# Designing a minibinder for ribosomal protein L30E

The target is ribosomal protein L30E from Oscillospiraceae. Its site is a mostly helical surface, approached here by a 90-residue helical minibinder.

Target sequence: MKDKTGLLTMCKKAGRLVTGMDMAKDACRNGTAFAVFTASDLSEKSLKEIRFHCGQGGVPLYASGMTMDEIGTALGKRSGIIAVTDKGFAAGLSKGLVPADTTEK

Starting binder: SRIDELFKKIFQIFNVLQRVEDILDEKGASEEAEERVDEILDRLFELFNKVLELEEAGEGEEVEEEKEEVMEELEELFKEARELYNEVAN

Backbone model:
């Protein structure tokens, strides 16, 4: 996803993403999330938590390959979790990525 | 604001191109059509970066003239994207 920093910035400007655990969980729960992306340095606890909610919501989860700092540069705020709320942006940002297994207990 | 209108037009064009990609996936990819999508996306990204610069530049007669020039380019690009959509949809 590093090679898609420009698309990520566009997605933010369009108002088609939310950041952070609480907002991402809400987006998974209310059916507005089309994909969730995680920072490469996200804690194991946080990763387990968002993975559970993505599984419950049927939302694909992707490792972004970007650190929280790199995401912060693209979005203007340091973030570990991004939920994309637009099908087109989600497809573009996830192109070439393999979704994580969200069936873990 | 005019900046908001410029961003909205950019996102409209992006959405049209995603619909083109969906159709190409359904009907089987055309190398020619995929190349046209890529060309429009490249120009769209360049215009997006220009709008980001104009957003930071503030106010001024030259800045407002540049915003209008960008809108004109976006309207042409939107026409190109819609033409491509109609070609692949029919």
């Amino acid at each position: 996803m590093k090679d898609k920093t420009g698309l990520l910035t566009m997605c933010k400007k369009a108002g088609r993403l939310v950041t952070g655990m609480d907002m991402a969980k809400d987006a998974c729960r209310n059916g507005t999330a089309f994909a969730v992306f995680t920072a490469s340095d996200l804690s194991e606890k946080s990763l387990k938590e968002i993975r559970f909610h993505c599984g419950q919501g049927g939302v694909p989860l992707y490792a972004s390959g970007m650190t929280m700092d790199e995401i912060g540069t693209a979005l203007g705020k340091r973030s570990g979790i991004i939920a994309v709320t637009d099908k087109g942006f989600a497809a573009g940002l996830s192109k070439g990525l393999v979704p994580a297994d969200t069936t873990e207990k | 604001s005019r900046i908001d209108e410029l961003f909205k037009k950019i996102f409209q064009i992006f959405n049209v191109l995603q619909r083109v990609e969906d159709i190409l996936d359904e009907k089987g990819a055309s190398e020619e059509a995929e190349e046209r999508v890529d060309e429009i996306l490249d120009r769209l990204f360049e215009l997006f970066n220009k709008v980001l610069e104009l957003e930071e530049a503030g106010e001024g007669e030259e800045v407002e003239e540049e915003k209008e020039e960008v809108m004109e380019e976006l309207e042409e690009l939107f026409k190109e994207a819609r033409e491509l959509y109609n070609e692949v949809a029919n």

Target residues G6, L7, T9, M10, K13 and A14 form one helical stretch of the site, with G88 and F89 alongside. Nothing here has been tested at the bench: all structures and outcomes are computed predictions. Each candidate is made from the parent, the best design so far, and compared with it.

## The binder's aromatic face and its surroundings

Problem: Binder F48, on helix 2, rests against target T9, M10 and K13. What does F48V do?

Solution: It is expected to reduce affinity, and the binder can no longer be placed reliably. Valine is probably too short to cover the surface that the ring spans.

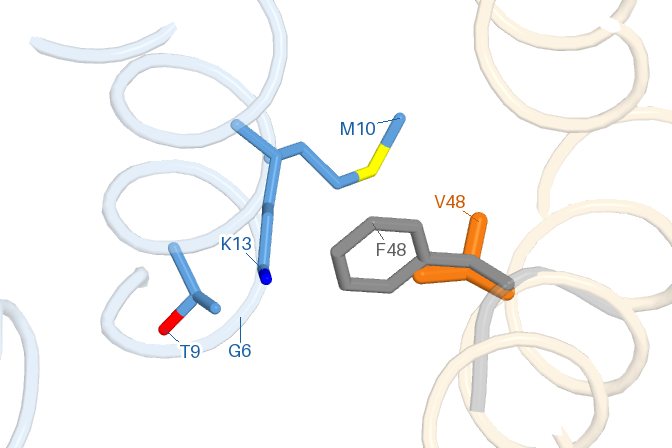
F48V overlaid on the parent's pose, with the old side chain gray, the new one orange, and target G6, T9, M10 and K13 blue. Throughout, dashed lines are the polar contacts of just the one model drawn; only those that persist from model to model count as bonds in the text.

Problem: On binder helix 1, F7 touches target K13, and F11 touches K13 and A14. How do F7L and F11Y fare together with F48H?

Solution: The candidate ranks lower and has no dependable pose. Altering the rings around target K13 may disturb their packing, but no single change can be blamed.

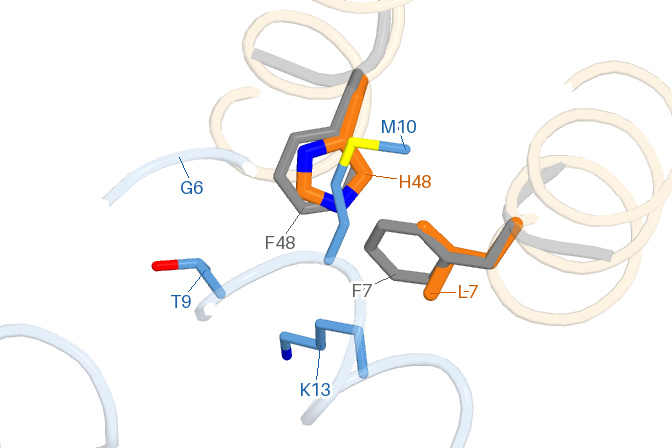
F48H and F7L overlaid on the parent's pose, near target T9, M10 and K13.

Problem: Binder E73, on helix 3, makes no lasting contact with the target. What follows from E73G?

Solution: The ranking is essentially unchanged, and the parent stays. This fits a position away from the interface, although the candidate's pose is uncertain.

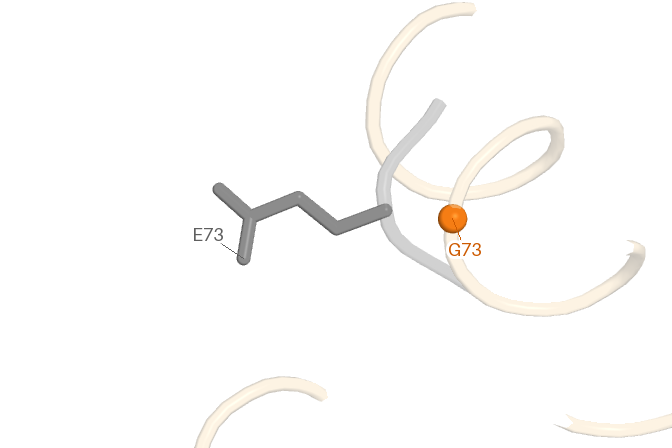
E73G, with no target residue near enough to draw.

Problem: Binder F14 lies against target L7, G88 and F89, while binder F45 covers target G6 and M10. What happens with F14M and F45S, plus F7Q beside target K13?

Solution: This is a poorer predicted binder, with no clear placement. Losing three rings plausibly removes too much nonpolar surface, though their separate effects are unknown.

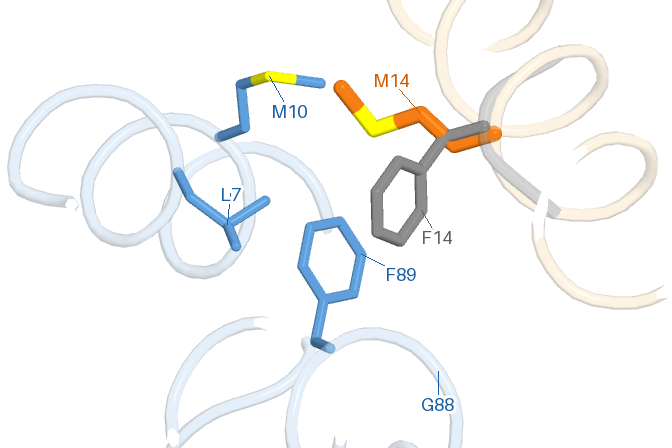
F14M overlaid on the parent's pose, near target L7, M10, G88 and F89.

Problem: Binder I10 only grazes target M10, while F11 and F48 both meet target K13. How does the combination of I10K, F11N and F48L compare?

Solution: It comes out behind in the prediction, and its contacts are unresolved. A charge near the nonpolar methionine, the missing rings, or both could be responsible.

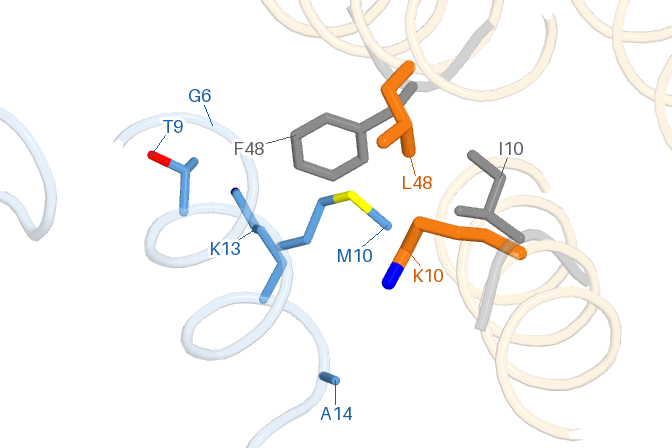
F48L and I10K overlaid on the parent's pose, near target T9, M10, K13 and A14.

Problem: Binder F11 sits against target K13 and A14. What does F11V do alone?

Solution: The candidate ranks lower, without a trustworthy pose. Valine has less reach than phenylalanine and is less suited to a helix, and either could matter.

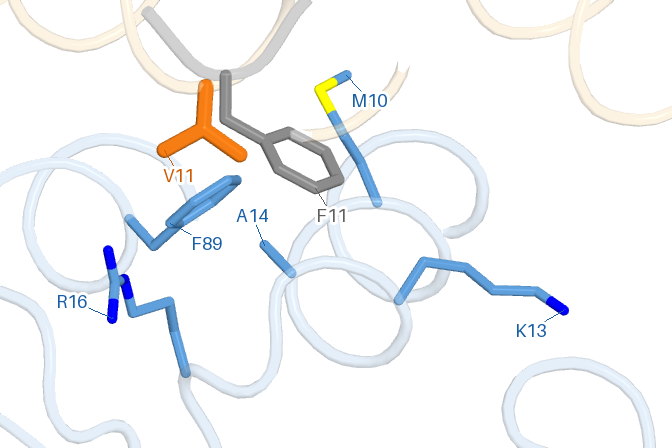
F11V beside target M10, K13, A14, R16 and F89.

Problem: Binder L41, on helix 2, has no persistent contact with the target. What is the effect of L41S?

Solution: It is expected to enhance affinity, and this candidate becomes the parent. Serine makes no lasting target contact either, so the contacts at this position do not explain the gain.

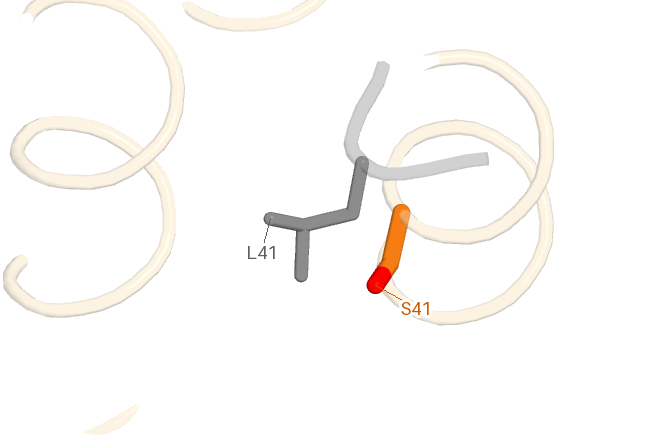
L41S, with no target residue close enough to show.

## The surface from target K13 to G88

Problem: In the parent carrying S41, binder F7 meets target K13, F14 meets L7, M10, G88 and F89, and Q18 meets G88. What comes of F7Q, F14L and Q18H?

Solution: The candidate falls far behind in the prediction and cannot be placed with confidence. Leucine may fill the nonpolar patch less fully than phenylalanine, but the other changes could contribute too.

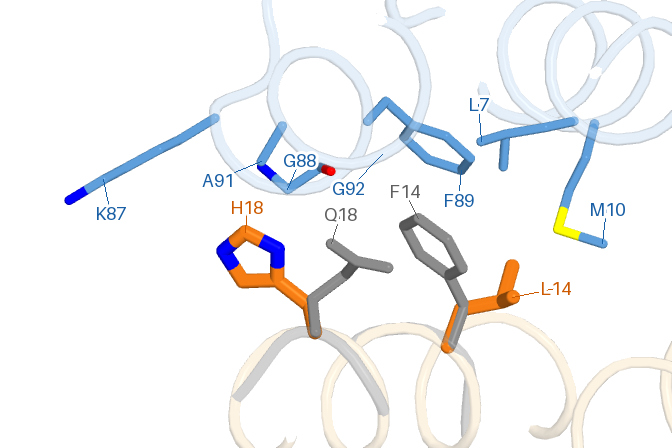
F14L and Q18H overlaid on the parent's pose, near target L7, M10, G88 and F89.

Problem: With binder F7 and F14 placed as above, and F48 against target T9, M10 and K13, how do F7Q, F14S and F48W fare?

Solution: They give a much poorer predicted binder with no settled pose. Serine could leave the nonpolar patch uncovered and tryptophan could crowd its neighbours, though neither effect is isolated.

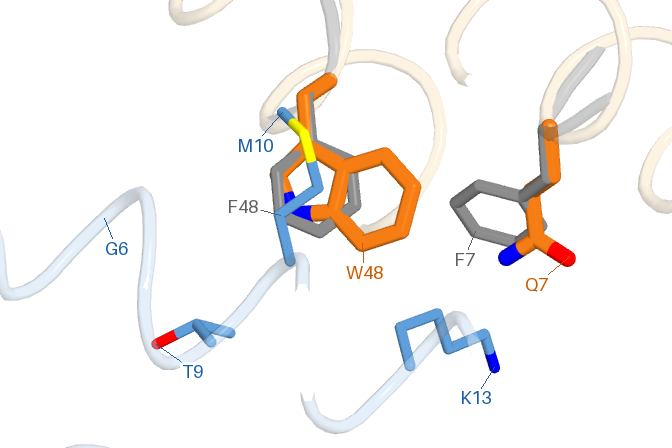
F48W and F7Q overlaid on the parent's pose, near target T9, M10 and K13.

Problem: Binder Q18 lies over target G88. What does Q18F do?

Solution: Affinity is expected to fall, and no reliable pose emerges. Glycine leaves the target's backbone exposed, which may suit a flexible polar side chain more than a rigid ring.

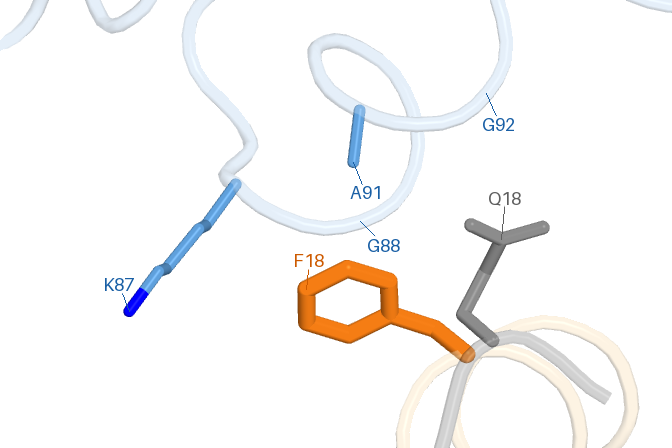
Q18F beside target K87, G88, A91 and G92.

Problem: Binder F11 now touches target M10, K13 and A14, F45 covers G6, L7 and M10, and E55 forms a salt bridge with K13. What follows from F11M, F45M and E55Q?

Solution: The candidate ranks far lower, its placement uncertain. Neutral glutamine cannot keep the salt bridge and methionine lacks a flat face, so both charge pairing and packing may suffer.

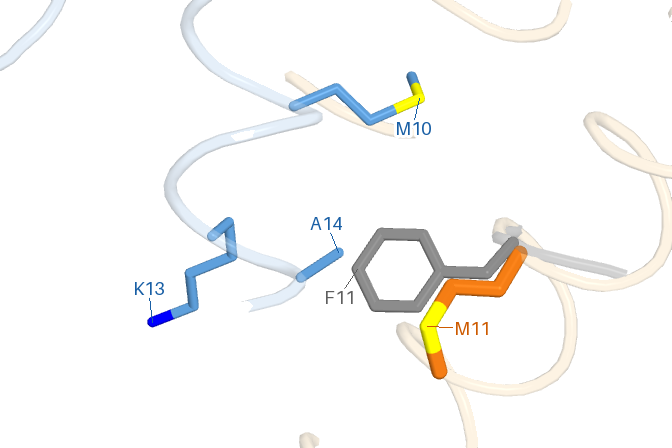
F11M overlaid on the parent's pose, near target M10, K13 and A14.

Problem: F11Y adds a hydroxyl to the binder ring that contacts target M10, K13 and A14. How does it fare alone?

Solution: It is expected to reduce affinity greatly, and the new contacts cannot be established. Perhaps, with these binder neighbours, the ring cannot bring its hydroxyl to a polar partner.

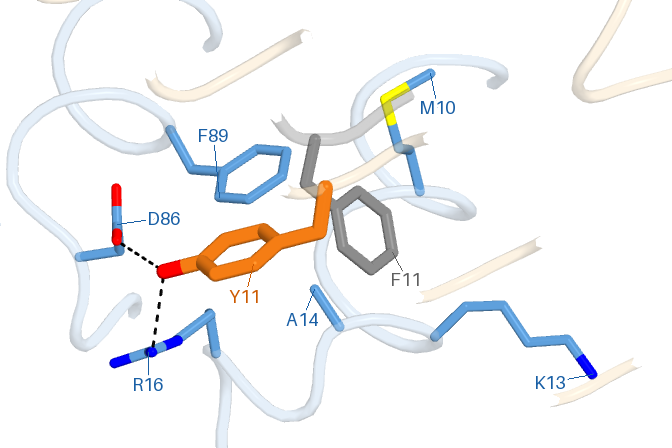
F11Y beside target M10, K13, A14, R16, D86 and F89.

Problem: Binder F7, F11 and F48 all touch target K13, with F11 also reaching M10 and A14, and F48 reaching T9 and M10. What happens with F7Y, F11Y and F48H together?

Solution: The candidate comes out far ahead in the prediction and becomes the parent. Binder Y7 stays against target K13, while H48 keeps T9 and M10 but leaves K13. Binder Y11 now lies against target A14, R16, D86 and F89, hydrogen bonding to the loop residues R16 and D86. Elsewhere, binder L44 gains contact with target M10 and binder L52 with T9 and K13, while binder E21 loses a salt bridge to target K95.

The hydrogen bonds probably help, yet F11Y alone ranks far lower, so the accompanying changes may let the tyrosine reach the loops. The earlier combination of F7L, F11Y and F48H also ranks lower, which suggests a role for Y7. That candidate lacks S41 as well, however, so no single change earns the credit.

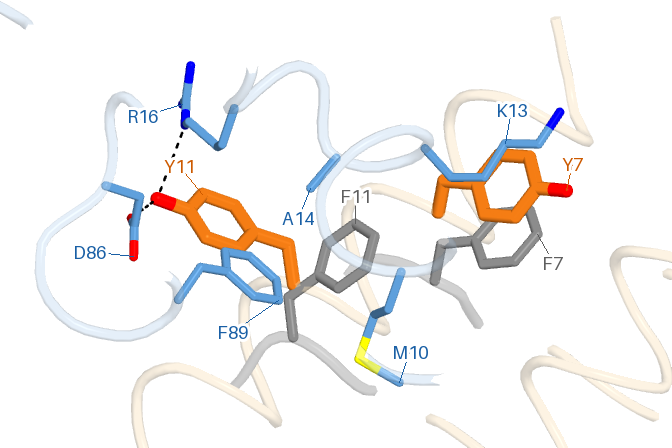
F11Y and F7Y beside target M10, K13, A14, R16, D86 and F89.

## The target's glycine patches and loops

Problem: In the new parent, binder Q18 meets target G88, F45 covers target G6, L7 and M10, and G60, in a loop, has no regular target contact. What do Q18F, F45M and G60S do?

Solution: The result is a far poorer predicted binder without a dependable pose. The two interface changes are likelier causes than the loop change.

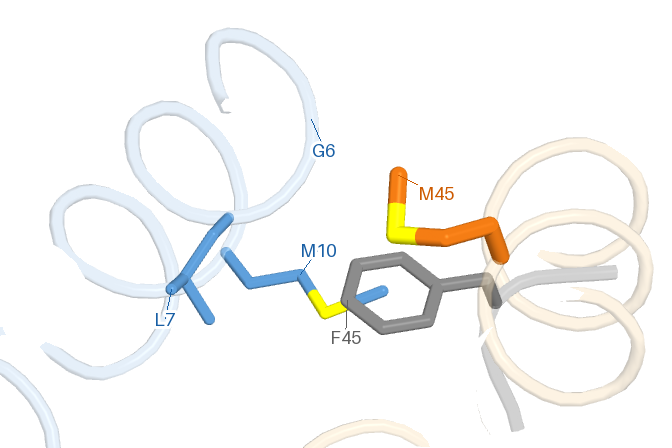
F45M beside target G6, L7 and M10.

Problem: Binder I23, on helix 1, makes no sustained target contact. What if I23V accompanies Q18F and F45M, at the positions over target G88 and G6?

Solution: This candidate ranks far lower, again with uncertain placement. The shared pair of changes looks responsible, although an effect of I23V cannot be excluded.

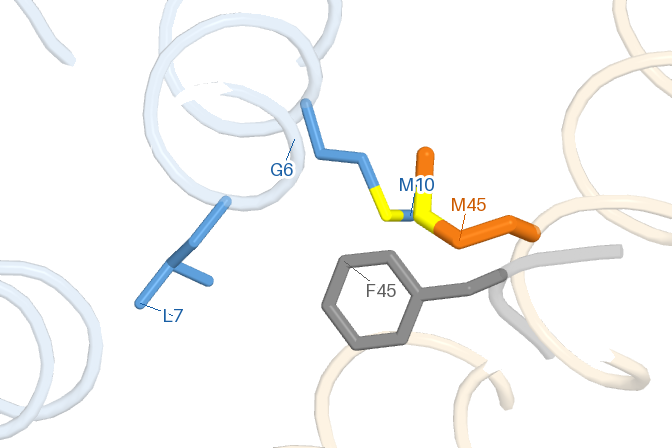
F45M in this candidate, with target G6, L7 and M10.

Problem: What does F45M do by itself, replacing the binder ring over target G6, L7 and M10?

Solution: A large loss of affinity is predicted, and no clear pose remains. This change could therefore account for much of the two preceding results. A flat ring probably fits the shallow surface at the glycine more snugly than a flexible chain does.

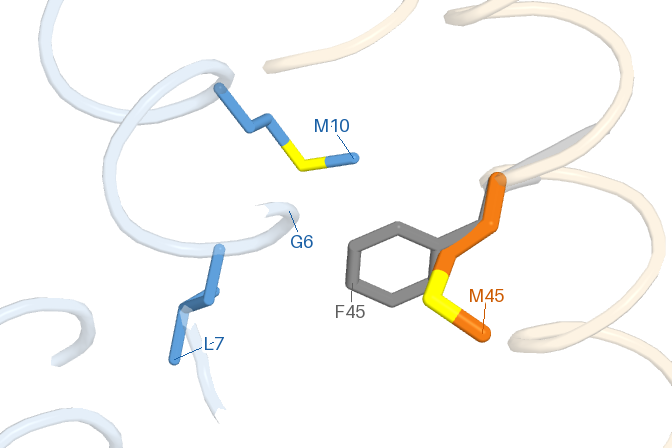
F45M overlaid on the parent's pose, near target G6, L7 and M10.

Problem: Binder Y7 rests on target K13, E55 pairs with that lysine's charge, and Y11 hydrogen bonds to target R16 and D86. How do Y7L, Y11E and E55N compare with the parent?

Solution: Together they come out far behind in the prediction, with contacts unresolved. Glutamate might attract target R16, but it lacks the ring and may repel D86. The changes around target K13 could add to the loss.

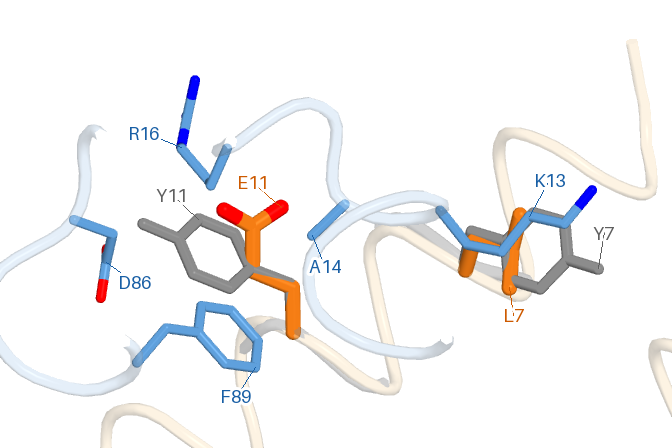
Y11E and Y7L overlaid on the parent's pose, near target K13, A14, R16, D86 and F89.

## The interface as a whole

The best design carries F7Y, F11Y, L41S and F48H. It ranks far higher than the starting binder, and its interface is predicted with confidence.

Final binder: SRIDELYKKIYQIFNVLQRVEDILDEKGASEEAEERVDEISDRLFELHNKVLELEEAGEGEEVEEEKEEVMEELEELFKEARELYNEVAN

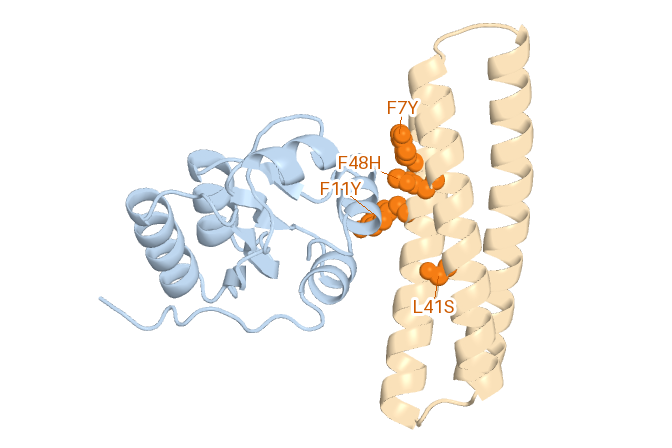
The final complex, with the target pale blue, the binder pale orange and the side chains that differ from the start as orange spheres.

The predictions favor a nonpolar centre, with binder F14 and F45 over target L7, M10 and the nearby glycines, supported by binder I10 and L44 against M10. Around target K13, they favor packing from binder Y7 and L52 and a negative charge at position 55. Binder Y11 supplies hydrogen bonds to target R16 and D86, but is favored only in the design that also has Y7, H48 and S41. Serine at 41 is preferred to leucine for reasons that remain unclear.

The predictions argue against valine at binder position 11 or 48, methionine at 45, phenylalanine in place of Q18, and tyrosine introduced alone at 11. Above all, they favor keeping rings at 7, 11, 14, 45 and 48, and judging polar versions of those rings together with their neighbours.